# Reading a nanobody interface, one side chain at a time

Let's begin with the surface our binder covers. It lies toward the C-terminal end of a DUF1659 domain-containing protein from the Terrabacteria group, where two helical stretches are joined by a short loop and followed by a tail. Hydrophobic side chains share this patch with several acidic ones.

Here is the target, which may be one domain of the full protein: MGKMQLLFSNEVTLDDNRSMRLEYKITENLKADSGEPYYGIQIAKYLGNNVEIDEIKGISYSKDKVEAIIKILYENVVTPISMVEIIDDLITLEAV

And here is the starting binder, a nanobody of 118 residues: EVQLQASGGGLVQPGGSLRLSCAASGITLDNYLVSWYRQAPGKQREVVATILPNGEKFYQDSVEGRFTISRDMAKNTVYLQMNSLKPEDTAVYFCNAKNLRNPAIEYWGQGTQVTVSS

Predicted starting complex, target first:
């Protein structure tokens, strides 16, 4: 069973004066073959009546490393559409 | 028109230093992830260093401790200081800017050649 915890939220006023709200969540899922927890990231974006959500379910067995990635995403206002590419870049450079 | 102007390449001896510059016009880099990539002959292009809008910096293992990425927002320019250069660092270096809110908005500079040879 997956768990989800909100770590950060952000509200950004866009150039057209619309308000974009972002929620950054850590997720926990169990490996099917071992039962060992591993951690992922979900970002939700709320803009007007629209909701965009993207998620990577399994990034690392280290909760601390995934939380560090989420903090970077939050501080740089990363959105769901860019999440996967940015996370891939950070992992490739061993940023966490 | 958005342009990334990469410069600063050249021929150096092993152990030498070079400083690459990537000057941006048409955008401000405050919403962009800026990276240096390199491509050696016959190899795939690889990311070398990245700087985020909040100033955080990340490096490929093979260059960490030798290369330093930095940013001057007043000049809208990102730098790559390359120290202790090795023949393995020989490549064409490219700068790249990717919009953190919309990754379809991505720009590439032209390459600058770095050659490390004794």
């Amino acid at each position: 069973m997956g768990k989800m915890q909100l770590l950060f939220s952000n509200e950004v006023t866009l150039d057209d004066n619309r308000s974009m709200r972002l929620e950054y969540k850590i997720t926990e899922n169990l490996k099917a073959d071992s039962g060992e927890p591993y951690y992922g990231i979900q970002i939700a974006k709320y803009l007007g009546n629209n909701v965009e959500i993207d998620e990577i379910k399994g990034i690392s067995y280290s909760k601390d490393k995934v939380e560090a990635i989420i903090k970077i995403l939050y501080e740089n206002v990363v959105t769901p559409i860019s999440m996967v590419e940015i996370i891939d870049d950070l992992i490739t450079l061993e940023a966490v | 028109e958005v342009q990334l102007q990469a410069s600063g390449g050249g021929l150096v001896q092993p152990g030498g230093s070079l400083r690459l510059s990537c000057a941006a016009s048409g955008i401000t880099l405050d919403n962009y992830l800026v990276s240096w990539y390199r491509q050696a002959p016959g190899k795939q292009r690889e990311v070398v260093a990245t700087i985020l809008p909040n100033g955080e910096k990340f490096y490929q293992d093979s260059v960490e401790g030798r290369f330093t990425i930095s940013r001057d927002m007043a000049k809208n320019t990102v730098y790559l200081q390359m120290n202790s250069l090795k023949p393995e660092d020989t490549a064409v270096y490219f700068c790249n800017a990717k919009n953190l809110r919309n990754p379809a908005i991505e720009y590439w500079g032209q390459g600058t050649q770095v050659t490390v040879s004794s």

Nothing here comes from a binding experiment; every structure and every outcome is a computed prediction. Residues are numbered straight along each chain, with no antibody numbering scheme.

At the outset, the binder's CDR3 lies across the target's V77–T79 loop and the helix that follows, around S82, E85 and I86. CDR1 also touches I86, while CDR2 reaches from target E75 and N76 over to L93 and A95. We compare each design with the parent sequence, meaning the best one so far.

## 1. R101→Q

We change R101→Q in CDR3, and predicted affinity is much higher. The arginine rests on target V77 and T79, with a hydrogen bond to the V77 backbone. Glutamine keeps that bond, along with the one from its own backbone to T79, and adds another to the backbone of target N76. Packing on V77 goes, as does the contact between binder P103 and target I81.

A shorter, neutral amide seems to fit the exposed backbone of this loop better than a long, charged side chain. We carry Q101 forward.

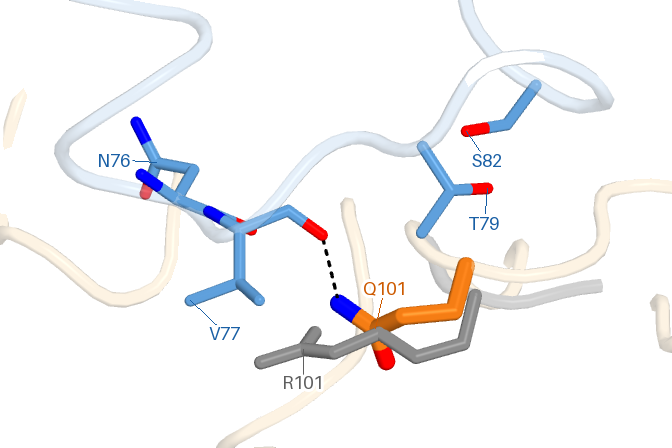
R101→Q beside target N76, V77, T79 and S82, with the old side chain in gray, the new one in orange and target residues in blue. Here and below, any dashes link polar atoms that lie close in one sampled model; the discussion ignores those that don't recur across predictions.

## 2. F58→L

With F58→L in CDR2, predicted affinity is much lower. The phenylalanine lies against target L90, L93 and A95, and leucine reaches only the last two. A new contact between binder L100 and target N76 does not make up the difference. Both side chains are hydrophobic, so what is missing is probably the broad face of the ring. F58 stays.

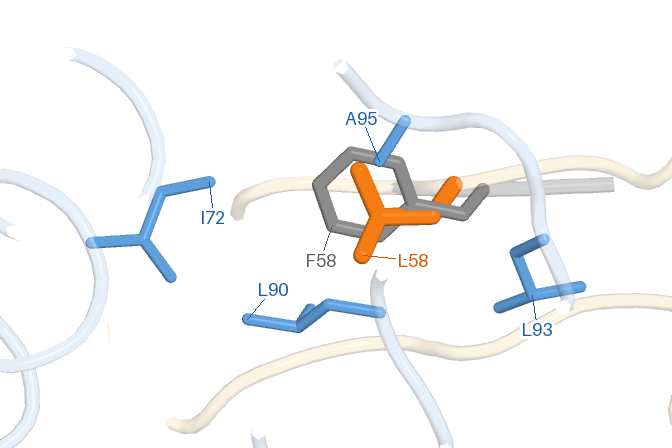
F58→L with target I72, L90, L93 and A95.

## 3. P103→A

Back in CDR3, P103→A gives higher predicted affinity. Alanine sits on target S82 and E85 just as proline does, but its backbone now forms a hydrogen bond with S82. Remember that proline has no backbone NH to donate, so freeing that group is a plausible source of the gain.

The neighbors settle in too: binder N102 gains packing on target I81 and a backbone hydrogen bond to S82, and binder K98 reaches I86. A103 joins the parent sequence.

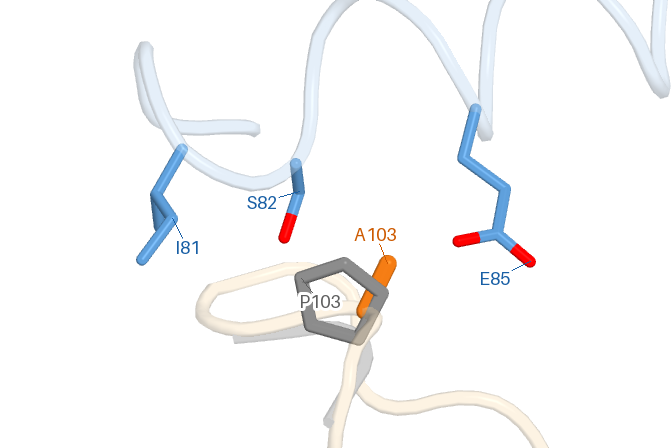
P103→A with target I81, S82 and E85.

## 4. Y59→L

Predicted affinity is lower for Y59→L in CDR2. The tyrosine only grazes target L93, whereas leucine packs on V96 and makes a backbone-to-backbone hydrogen bond with E94. Binder K57 and E64 also engage V96, and binder Y37 bonds to target D89.

But look across the interface: binder N54 loses its hold on target E75 and N76. The binder appears to shift toward the tail, giving up more than it gains. We keep Y59.

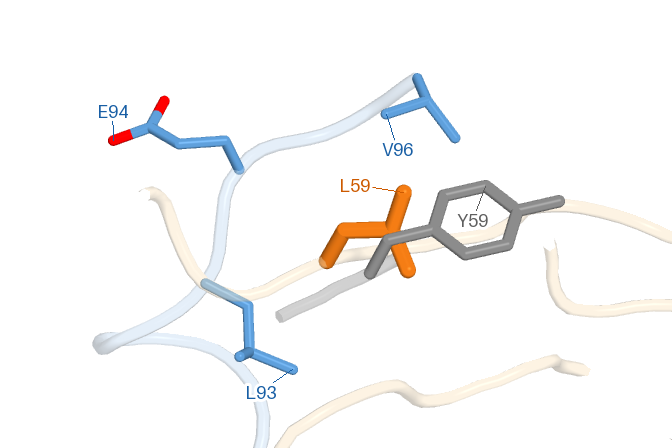
Y59→L with target L93, E94 and V96.

## 5. Y59→T

At the same position, Y59→T leaves predicted affinity essentially unchanged. Threonine, like tyrosine, hardly reaches target L93, and the other contacts hold. This suggests that the ring contributes little, and that the trouble with leucine lies in the rearrangement accompanying it. The parent sequence stands.

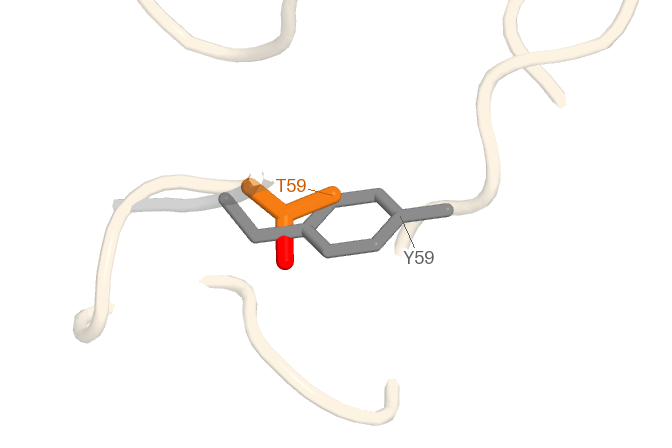
Y59→T, with no target residue near enough to be drawn.

## 6. L33→F

Now to CDR1, where L33→F makes predicted affinity much lower. Leucine touches target I86, and phenylalanine extends that to D89 and L90. Further contacts appear, including binder Y37 with target D89 and binder V47 with T92.

Once again, though, binder N54 lets go of target E75 and N76. The rigid ring may act as a wedge against the helix, tilting CDR2 out of place. More contacts need not mean a better fit, and we leave this change behind.

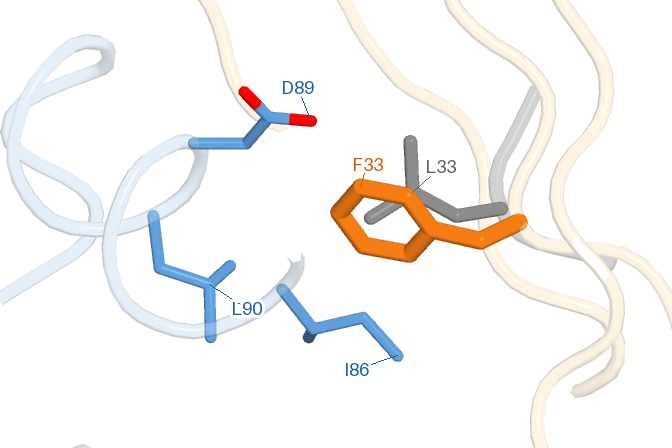
L33→F with target I86, D89 and L90.

## 7. L100→S

The CDR3 change L100→S brings lower predicted affinity. Leucine packs between target V78 and I86. Serine keeps the backbone hydrogen bond to S82 and adds a bond to the N76 backbone, but abandons both hydrophobic contacts. Binder Q101 also loses its bond to target V77, and binder K98 leaves I86. A small polar group seems a poor exchange for filling this nonpolar space, so L100 remains.

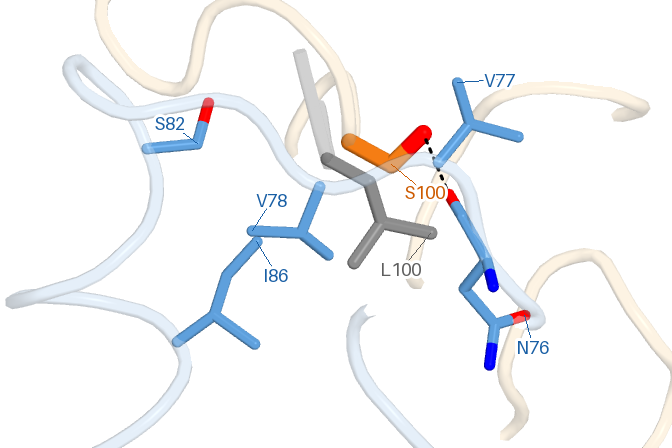
L100→S with target N76, V77, V78, S82 and I86.

## 8. L100→F

For L100→F, predicted affinity is much lower. Leucine's packing on target V78 and I86 and its backbone bond to S82 have nothing to be compared with, because this design cannot be placed reliably on the target. The ring may simply be too bulky for the space, though we have no contacts to confirm that. We stay with leucine.

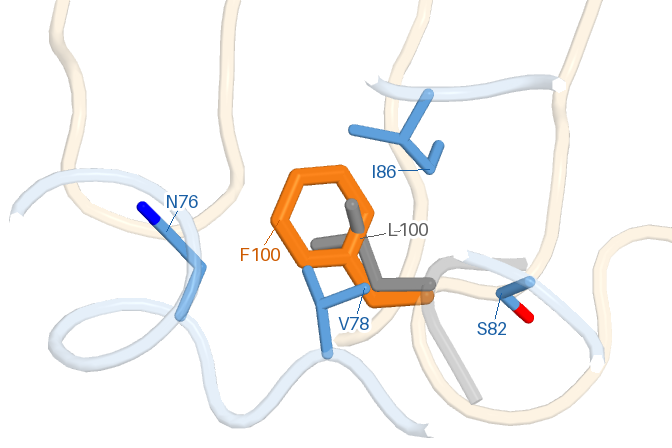
L100→F with target N76, V78, S82 and I86.

## 9. L33→M

Returning to CDR1 with L33→M, we find that predicted affinity is higher. Methionine keeps the contact with target I86 and extends to D89, with no losses elsewhere. Phenylalanine also reaches D89, but at the expense of binder N54's bonds. A slender, flexible chain can presumably follow the helix surface without pushing the rest of the binder aside. M33 enters the parent sequence.

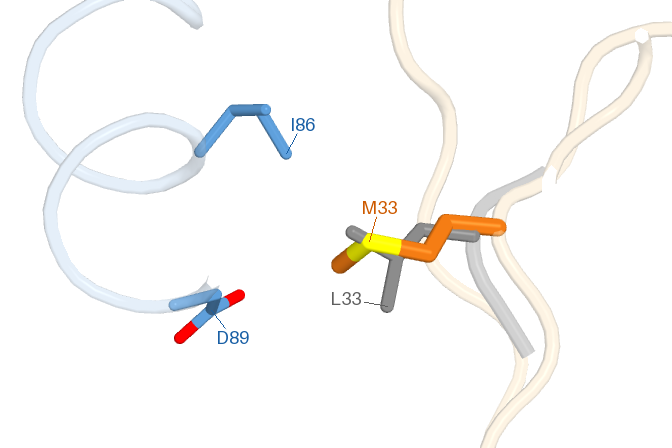
L33→M with target I86 and D89.

## 10. L100→I

Swapping in an isomer, L100→I, yields lower predicted affinity. In the current parent sequence, leucine touches target N76 as well as V78 and I86. Isoleucine misses N76, though it keeps the other two and the backbone bond to S82. Binder Q101 gains a backbone bond to target S82 but loses its bond to V77, and binder K98 comes off I86.

Branching next to the backbone probably disturbs how CDR3 sits. Shape seems to matter here along with size, and we retain L100.

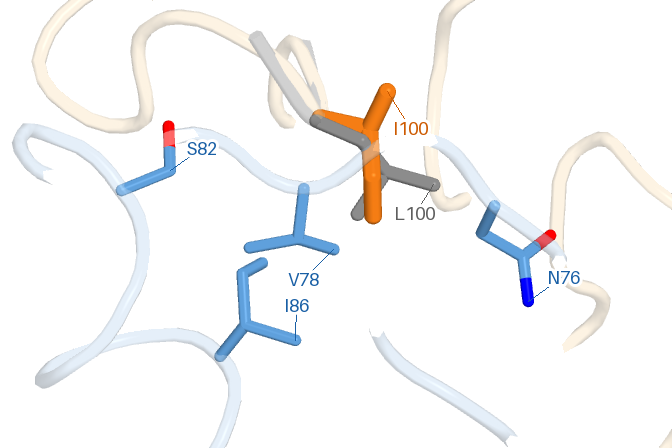
L100→I with target N76, V78, S82 and I86.

## 11. P53→G

Predicted affinity stays about level with P53→G in CDR2. Proline packs on target N76, while glycine forms a backbone hydrogen bond to it. Binder N54 adds its own bond to N76, and binder L100 loses contact with target I86. The gains and losses may roughly cancel, and the parent sequence keeps its proline.

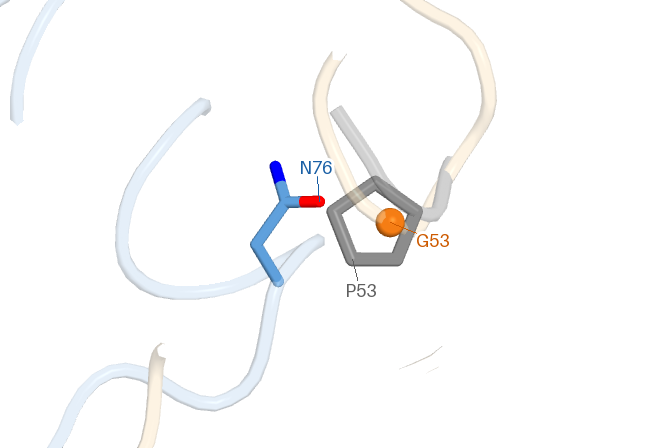
P53→G with target N76.

## 12. D30→S

D30→S, in CDR1, makes no appreciable difference to predicted affinity. Neither side chain has a lasting contact with the target, and binder N102 slips off target I81 at no evident cost. You might expect removing a negative charge to help against an acidic surface, but this one is probably too far away to matter. D30 stays.

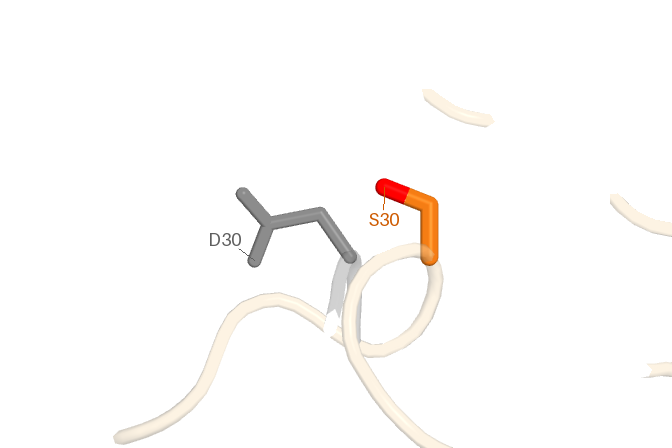
D30→S, with no target residue within drawing range.

## 13. N102→G

When we make N102→G in CDR3, predicted affinity is much lower. Asparagine packs on target I81 and bonds to S82 through its backbone; glycine merely brushes I81. The losses spread: binder A103 gives up its bond to target S82, K98 its salt bridge to E85, and N54 its bond to E75. New contacts with target D89, L90 and T92 fail to compensate.

Since the I81 contact proved dispensable in the previous design, the likelier problem is that glycine loosens the loop. We keep N102.

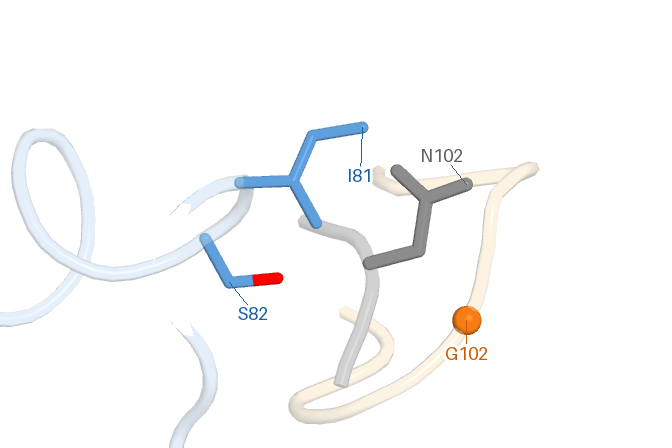
N102→G with target I81 and S82.

## 14. F58→Y

Adding a hydroxyl in CDR2, F58→Y, leaves predicted affinity about where it was. In this parent sequence, phenylalanine touches target L93 and A95, and tyrosine holds only L93. Set beside leucine, this suggests that an aromatic ring against L93 matters more than the A95 contact. With nothing gained, F58 remains.

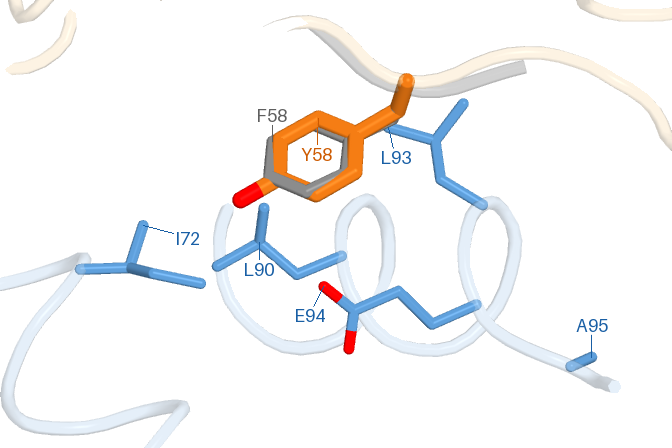
F58→Y with target I72, L90, L93, E94 and A95.

## 15. Q101→G

Lower predicted affinity follows from Q101→G in CDR3. The backbone hydrogen bond to target T79 survives, but packing on T79 and both bonds to the N76 and V77 backbone disappear. This supports the idea that glutamine does useful work of its own, beyond replacing arginine. Q101 is retained.

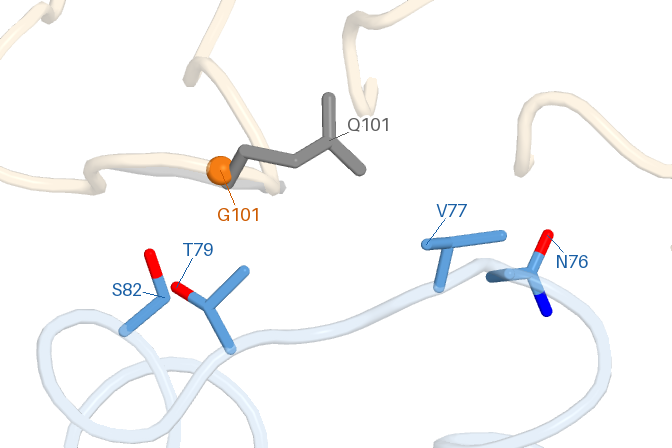
Q101→G with target N76, V77, T79 and S82.

## 16. A103→M

With A103→M in CDR3, predicted affinity is much lower. Methionine makes the same contacts as alanine, packing on target S82 and E85 and bonding to S82 through its backbone. Binder K98 loses target I86 and N102 loses I81, while new contacts form with target T79, L90 and T92.

These shifts alone don't explain so large a drop. One possibility is that the longer chain crowds the loop where it meets the helix. We hold on to A103.

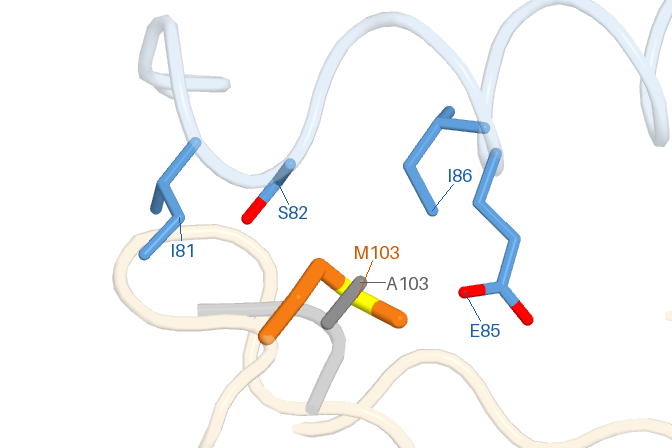
A103→M with target I81, S82, E85 and I86.

## 17. K98→F

K98→F, in CDR3, gives much lower predicted affinity. Lysine packs on target E85 and I86 and forms salt bridges with both E85 and D89. With phenylalanine, no dependable binding arrangement emerges. We can infer that an uncharged ring suits this pair of carboxylates poorly, although we cannot separate lost charge from added bulk. K98 stays.

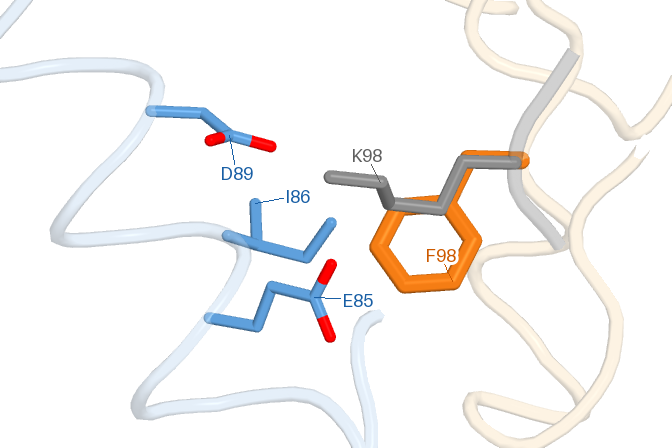
K98→F laid onto the parent sequence's pose, with target E85, I86 and D89.

## What this target wants

The best design overall carries L33→M/R101→Q/P103→A. Its predicted affinity is much higher than that of the starting nanobody, and its interface is modelled with confidence.

Here is its sequence: EVQLQASGGGLVQPGGSLRLSCAASGITLDNYMVSWYRQAPGKQREVVATILPNGEKFYQDSVEGRFTISRDMAKNTVYLQMNSLKPEDTAVYFCNAKNLQNAAIEYWGQGTQVTVSS

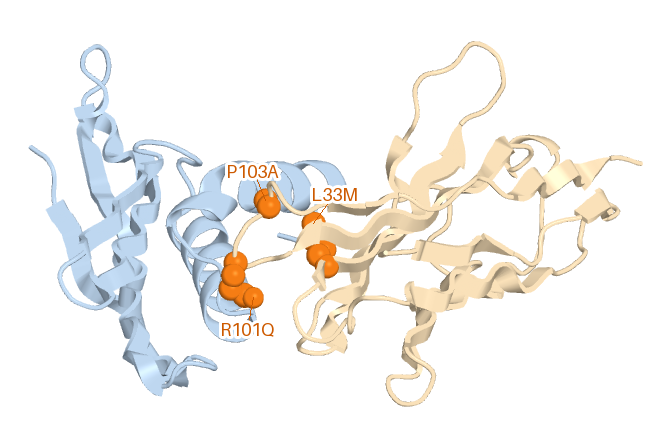
The whole final complex, with the target in pale blue, the binder in pale orange and the side chains that differ from the start as orange spheres.

So what do the predictions favor? Much of the interface rests on the binder's CDR3. They favor a positive charge at 98, facing target E85 and D89, and leucine at 100, fitted against V78 and I86. Glutamine suits 101, where it bonds to the backbone of target N76 and V77. Asparagine at 102 and a small residue with a free backbone NH at 103 hold the loop against target S82.

Around that core, they favor a flexible hydrophobic chain at binder position 33 and an aromatic ring at 58, over target L93. Binder N54 is never changed directly, but every design that loses its bond to target E75 has lower predicted affinity. Positions 30, 53 and 59 each tolerate a smaller residue without benefit.

The predictions argue against rings at binder positions 33, 98 and 100, a long side chain at 103, and glycine at 101 or 102. They also warn against collecting contacts near the target's tail at the cost of the hydrogen bonds around E75, N76 and S82.